# A nanobody against a Spirurina dynactin domain-containing protein

The target, a dynactin domain-containing protein from Spirurina, possibly one domain of it: MRREHVTKSHKAEQWAQCAKFNYLLNALECVLRKFESAVQHCSVERLSRLAQLQLEMAAQERMIDQYIDLLKTDHLDENTSSANLEKGITYFQELFGILI

The starting nanobody, numbered sequentially: QVQLQESGGGLVQAGGSLRLSCAASGRTSGLLIMAWFRQTPGKEREFVAAIIWKRGRTLYADSVKGRLTISRGNAKNTVSLQMNVLKPDDTAVYYCAAFIRQGFMLRAYWGQGTQVTVSS

In silico complex, binder last:
């Protein structure tokens, strides 16, 4: 009973954190779909800027990829902060504005 | 992952022509753009030409318009760069690039580069 109660409580908190991350990743997906569309109409100047920013973009993508891996391997838990993912979403939203 | 393989570089006299080719292999679903960049020692990579993959729209740097032509190759996920009326200023390492959406990632992949040398 007590082991099951503690395990159930931890699973519920972990489930809630995973649900939050899935929601944030869906929001990021929407931002990235807009980014994809903007790339279809990209100018030479904007493409050149995109290439110059590739290292910064790669750092954001690496961080996002780490959270995706935690979800896929069931290692994301209630102690995993969402702050960096939220900043990543903001980063791509601002990048979208530069590319339009 | 994705690998880019360039070919076709070499030494050519001013006014001559070369044709570069680049093939992308691996996880290429989500391909958005294939492009060529070039780099001379001590300078940053500069944009040369690109194809927006879905629509086939081409883009060119002002310095190469009318002399260089980017096109899709015959093989899957292949581009070529036809380089005409080459000048010594075109001497550089030419890099193929692919910008690909992979899941929640937008990734840039680069080839190893191919040297183009235009002698006077």
């Amino acid at each position: 009973m007590r082991r099951e109660h503690v395990t159930k409580s931890h699973k519920a908190e972990q489930w809630a954190q995973c649900a939050k991350f899935n929601y944030l990743l869906n929001a990021l997906e929407c931002v990235l779909r807009k980014f994809e569309s903007a790339v279809q109409h990209c100018s030479v100047e904007r493409l050149s800027r995109l290439a110059q920013l590739q290292l910064e973009m790669a750092a954001q993508e690496r961080m996002i990829d780490q959270y995706i891996d935690l979800l896929k391997t069931d290692h994301l838990d209630e102690n995993t902060s969402s702050a960096n993912l939220e900043k990543g979403i903001t980063y791509f939203q601002e990048l979208f504005g530069i590319l339009i | 992952q994705v690998q880019l393989q360039e070919s076709g570089g070499g030494l050519v006299q001013a006014g001559g022509s070369l044709r570069l080719s680049c093939a992308a292999s691996g996880r290429t679903s989500g391909l958005l753009i294939m492009a060529w960049f070039r780099q001379t020692p001590g300078k940053e990579r500069e944009f040369v030409a690109a194809i927006i993959w879905k629509r086939g729209r081409t883009l060119y740097a002002d310095s190469v318009k009318g002399r260089l032509t980017i096109s899709r190759g015959n093989a899957k996920n292949t581009v070529s760069l036809q380089m005409n009326v080459l000048k010594p200023d075109d001497t550089a390492v030419y890099y193929c690039a692919a910008f690909i959406r992979q899941g929640f990632m937008l990734r840039a992949y680069w080839g190893q580069g191919t040297q183009v040398t235009v002698s006077s």

All structures were computed, and every effect on binding came from a calculation rather than an experiment.

## CDR3 and the target's helices

We began with F104W/L106K in the nanobody's CDR3, and predicted affinity decreased sharply. F104 had rested against target L25, E29 and I68, and L106 against target F35 and M57. The variant could not be placed reliably. Lysine plausibly brought an unwelcome charge to a greasy patch, although the bulkier tryptophan may have contributed.

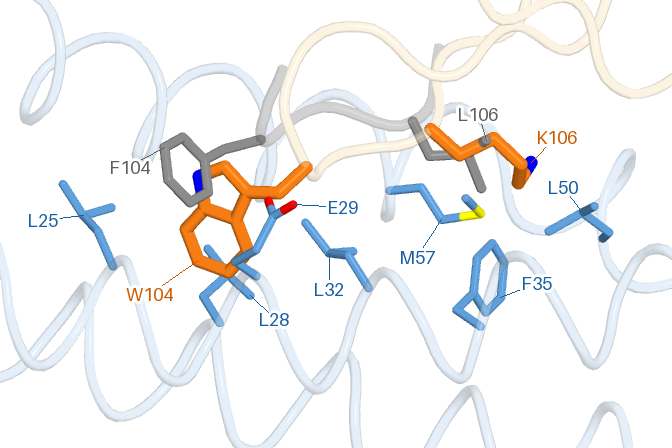
F104W/L106K laid onto the earlier pose near target L25, E29, F35 and M57, with old side chains gray, new ones orange and target residues blue. These views use one predicted model apiece and draw its polar contacts as dashes; some don't hold up in repeat predictions, and the text doesn't count them.

Round two, Q102P/F104L/R107E, also ranked below the start. Binder Q102 had made no lasting contact, but the other mutations removed an aromatic ring and put an acid where R107 had paired with target D65. Without a dependable model, these effects could not be separated.

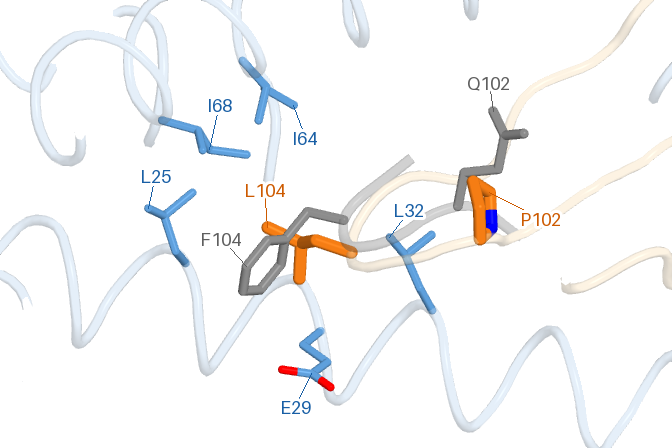
F104L and Q102P near target L25, E29 and I68.

With R101Y/F104W, predicted affinity decreased steeply. Binder R101 had formed salt bridges with target E29 and E36, which neutral tyrosine cannot replace. The variant's position was uncertain, and tryptophan again shared the suspicion.

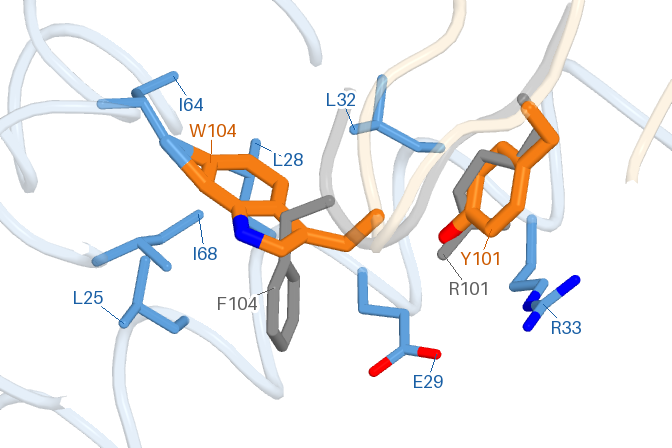
F104W and R101Y near target L25, E29, R33 and I68.

Round four, L59F/F104H/R107Y, ranked far lower. It enlarged CDR2's L59, which had touched target V44, made the ring at 104 more polar and removed the charge facing target D65. No convincing complex emerged to distinguish these changes.

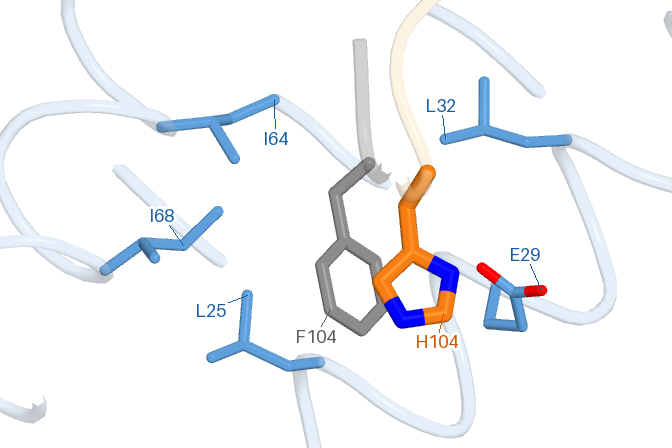
F104H laid onto the earlier pose near target L25, E29 and I68.

## CDR2 and the neighbouring loops

Next came I52L/L59I, which decreased predicted affinity. Binder I52 had lain against target Q40, and L59 against target V44. Both mutations merely moved a branch in the side chain, yet the placement became unreliable, suggesting that shape mattered as well as hydrophobicity.

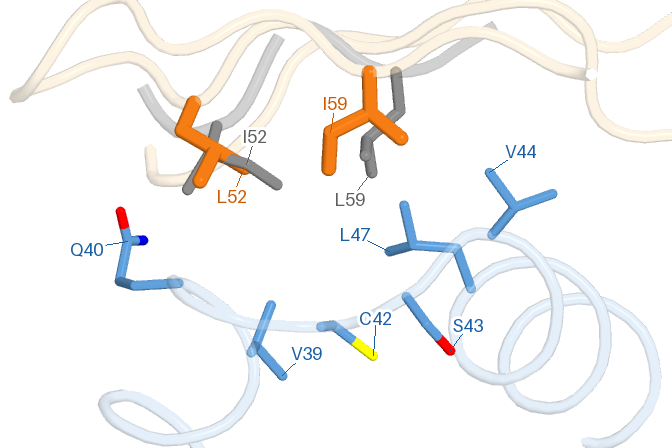
L59I and I52L near target V39, Q40, V44 and L47.

In round six, R101K/F104W ranked far below the start, with no settled binding mode. Lysine kept the charge that suited target E29 and E36, but lacked arginine's reach and broad hydrogen-bonding group. Because F104W came along, we could not conclude that lysine was inadequate.

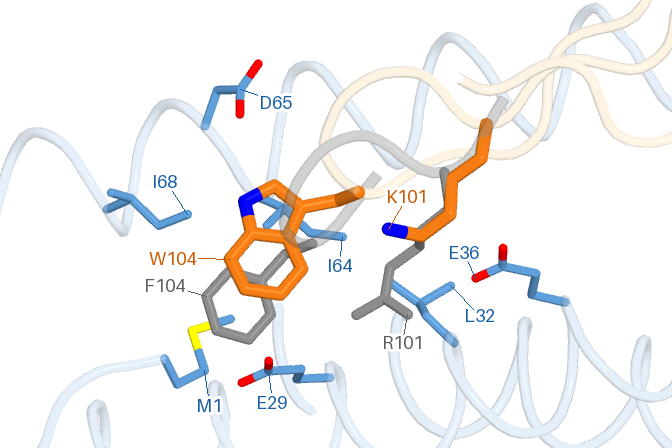
F104W and R101K near target E29, E36 and I68.

A large decrease in predicted affinity followed I33R/L106Q. CDR1's I33 had nestled against target V39 and L47, and binder L106 against target F35 and M57. Polar replacements probably suited these oily surfaces poorly, though no trustworthy structure showed how.

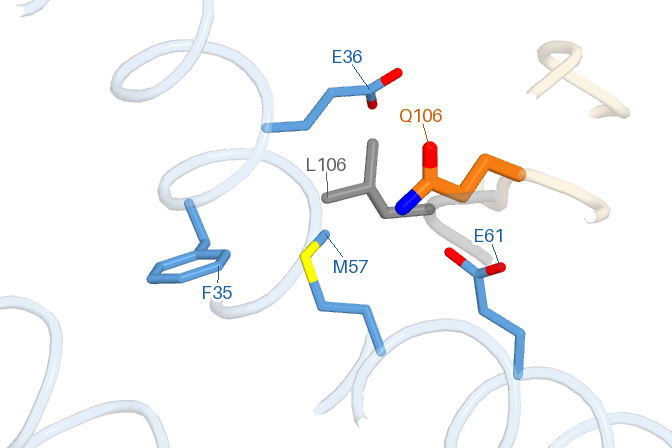
L106Q near target F35, M57 and E61.

Round eight, I52M/L59F, ranked much lower too. The binder gained a flexible chain where it had met target Q40 and a rigid ring where it had met target V44. Neither could be located with confidence, so the starting sequence remained the working design.

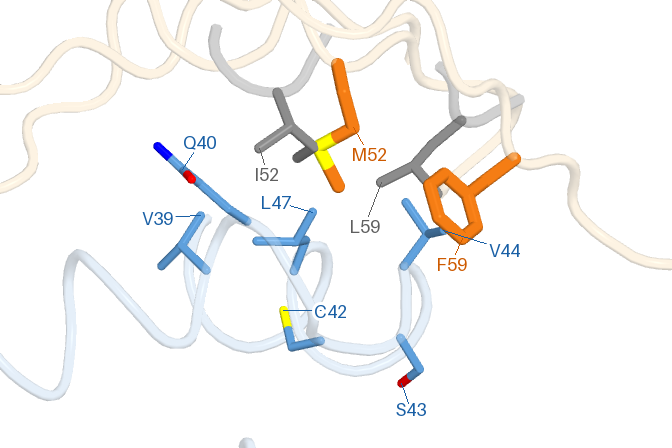
I52M and L59F near target V39, Q40, V44 and L47.

## The flanks of CDR3 and CDR2

For R55S/R107G in round nine, predicted affinity increased, and this became the working design. Binder position 55 only brushed target Q40 with either side chain. G107 gave up the salt bridge to target D65 and grazed target L55, while binder F104 gained target I64 and binder L106 gained target F92. Glycine may have let CDR3 settle more closely, although the serine's share was unknown.

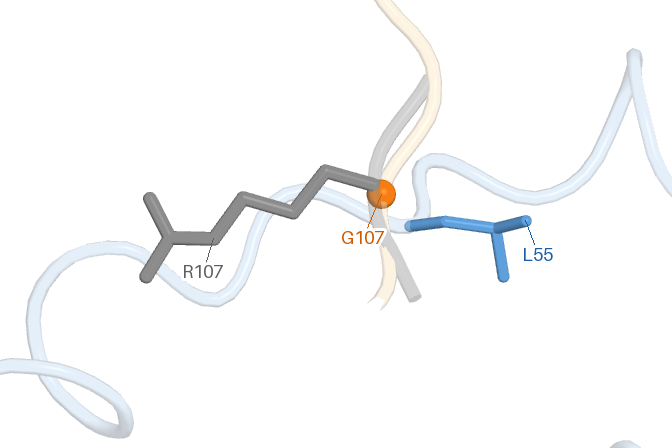
R107G near target L55, with the old binder laid onto the new pose.

Against that design, L59F/F104Y ranked far lower. Binder L59 had only skimmed target C42, V44 and L47, whereas F104 had been well seated among target L25, L28, E29, L32, I64 and I68. The variant had no reliable placement, so either the added ring or the added hydroxyl could have been responsible.

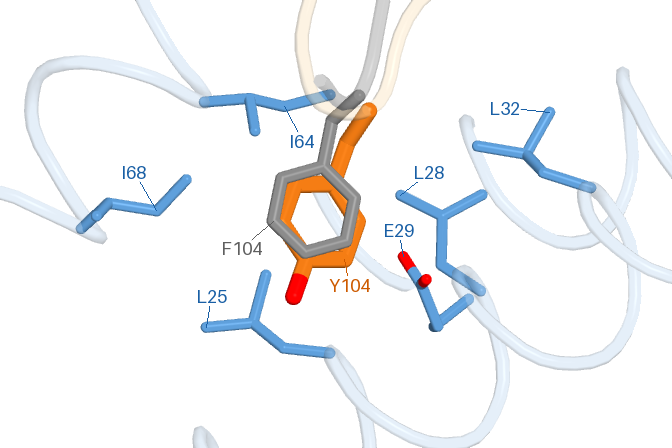
F104Y near target L25, E29, I64 and I68.

Round eleven, R57Y/R101Q, brought a steep decrease in predicted affinity and an ill-defined complex. Binder R57 had hydrogen-bonded to the backbone of target Q40 and C42, and R101 had paired with target E29 and E36. Losing both arginines probably removed polar anchors from separate loops at once.

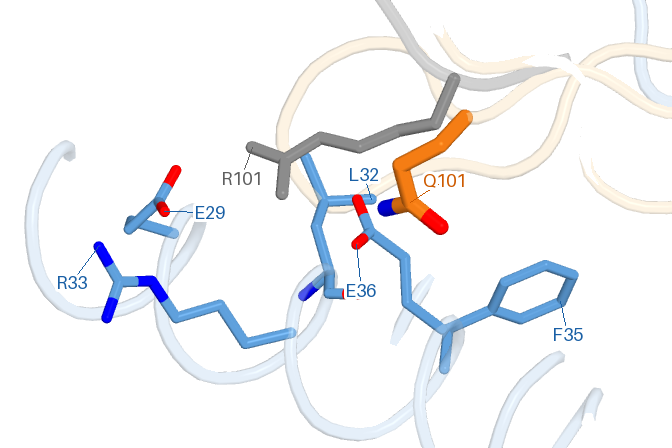
R101Q laid onto the earlier pose near target E29, R33 and E36.

L59F/F99Y/Y109F likewise ranked far below the working design. Binder F99 had sat against target L47, L50 and A51, while Y109 had no persistent partner. The model was too uncertain to explain the result, but every variant containing L59F had now fared badly.

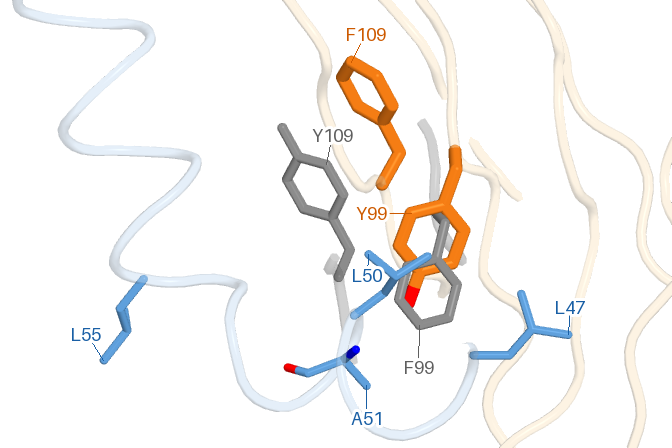
F99Y and Y109F near target L47, L50, A51 and L55.

## The aromatic positions of CDR3

In round thirteen, S55R/G103P/F104Y increased predicted affinity and was carried forward. The restored binder R55 still only brushed target Q40. Y104 lay against target L25, E29, I64 and I68, and its backbone hydrogen-bonded to E29; binder Y109 gained a hydrogen bond to target E61. P103 made little contact but may have stiffened the loop. No mutation could take sole credit, though tyrosine was evidently acceptable at 104 in this setting.

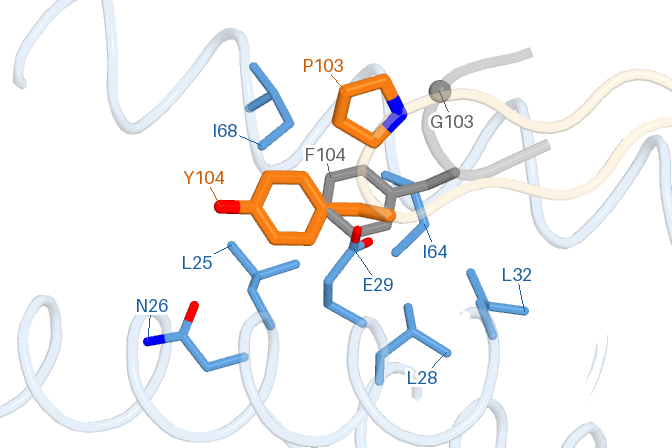
F104Y and G103P near target L25, E29, I64 and I68.

L59W/F99S ranked lower than this new working design. Binder W59 met target L47 and S48 instead of V44, hydrogen-bonding to the L47 backbone. S99 traded the ring's contacts with target L47, L50 and A51 for a hydrogen bond to target Q54. Meanwhile, framework F47 lost target V44 and L47, and binder I33 lost target L47. The new contacts apparently did not repay the lost hydrophobic packing.

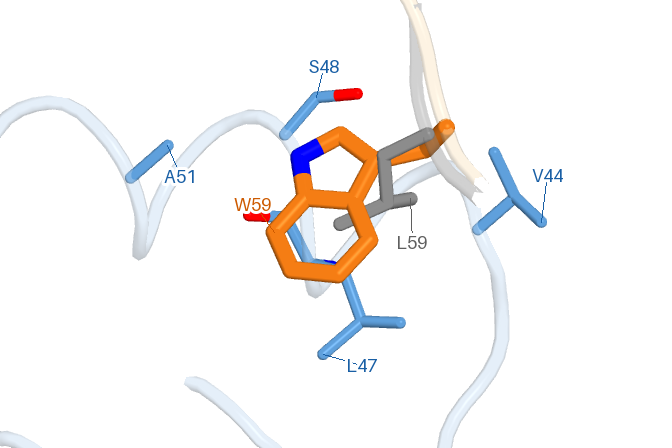
L59W near target V44, L47 and S48, with the old binder laid onto the new pose.

With F99Y/Y109F in round fifteen, predicted affinity increased, and both mutations were kept. Binder Y99 held on to target L50 and reached L55 in place of L47 and A51. F109 exchanged the hydrogen bond to target E61 for contact with M57, a natural partner for a nonpolar ring. Binder L32 also gained target F35 and V39, though a few contacts elsewhere lapsed. This pair had ranked far lower alongside L59F, which cast further suspicion on that mutation, although the background had also changed.

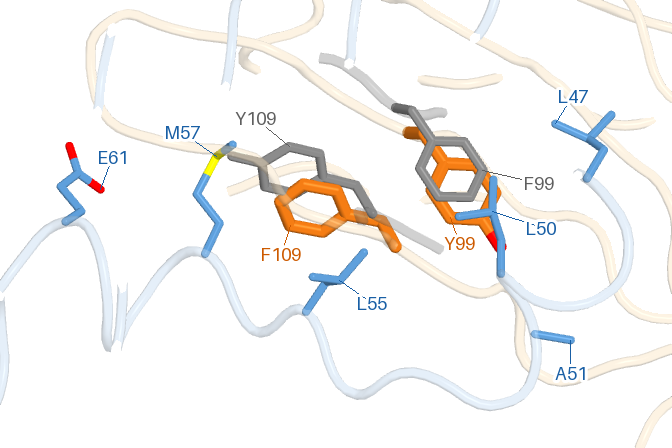
F99Y and Y109F near target L50, L55, M57 and E61.

Round sixteen, Y104L/A108T, ranked far below the working design. Binder L104 kept the backbone hydrogen bond to target E29 and much of the packing, losing target I64 but gaining L28 and I68. A108 had fitted against target L55 with a backbone-to-backbone hydrogen bond, whereas T108 only grazed target Q54. Binder R27 also lost its salt bridge to target E61, and binder I100 lost target M57. Branched threonine may have disturbed the close backbone approach, but the missing ring could also have mattered.

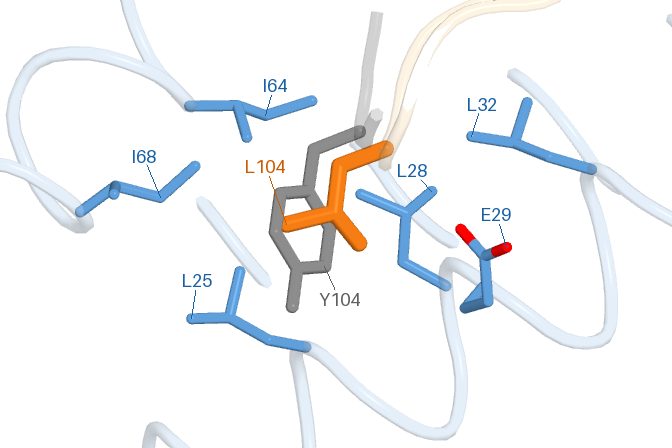
Y104L near target L25, L28, E29 and I68.

## What this target wants

The best design came from round fifteen. It carried F99Y/G103P/F104Y/R107G/Y109F, ranked far higher than the start and had a confidently modelled interface.

Its sequence: QVQLQESGGGLVQAGGSLRLSCAASGRTSGLLIMAWFRQTPGKEREFVAAIIWKRGRTLYADSVKGRLTISRGNAKNTVSLQMNVLKPDDTAVYYCAAYIRQPYMLGAFWGQGTQVTVSS

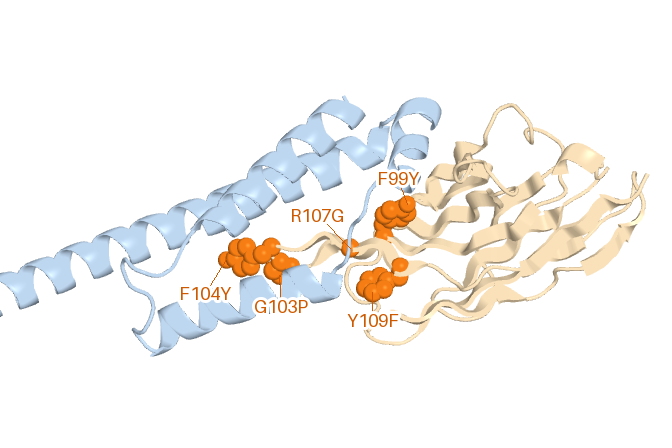
The whole final complex, with the target pale blue, the binder pale orange and side chains that differ from the start as orange spheres.

The predictions favored hydrophobic coverage, led by CDR3. That meant phenylalanine or tyrosine at binder 104 against target L25 and I64, leucine at 106 against target F35 and F92, and aromatic rings at 99 and 109 beside target L50, L55 and M57. Binder L32, I33, F47, I52 and L59 covered the stretch from target F35 to S48.

They also favored keeping binder R101 opposite target E29 and E36, and binder R57 against the backbone of target Q40 and C42. Small residues at binder 107 and 108 suited the approach to target L55, and proline fitted at 103. The salt bridge to target D65 was dispensable.

The predictions argued against phenylalanine at binder 59, tryptophan or leucine at 104, polar side chains at 33 and 106, and serine at 99. Each was tried only alongside other mutations, so these cautions remain inferences, best supported for the repeatedly tested L59F and F104W.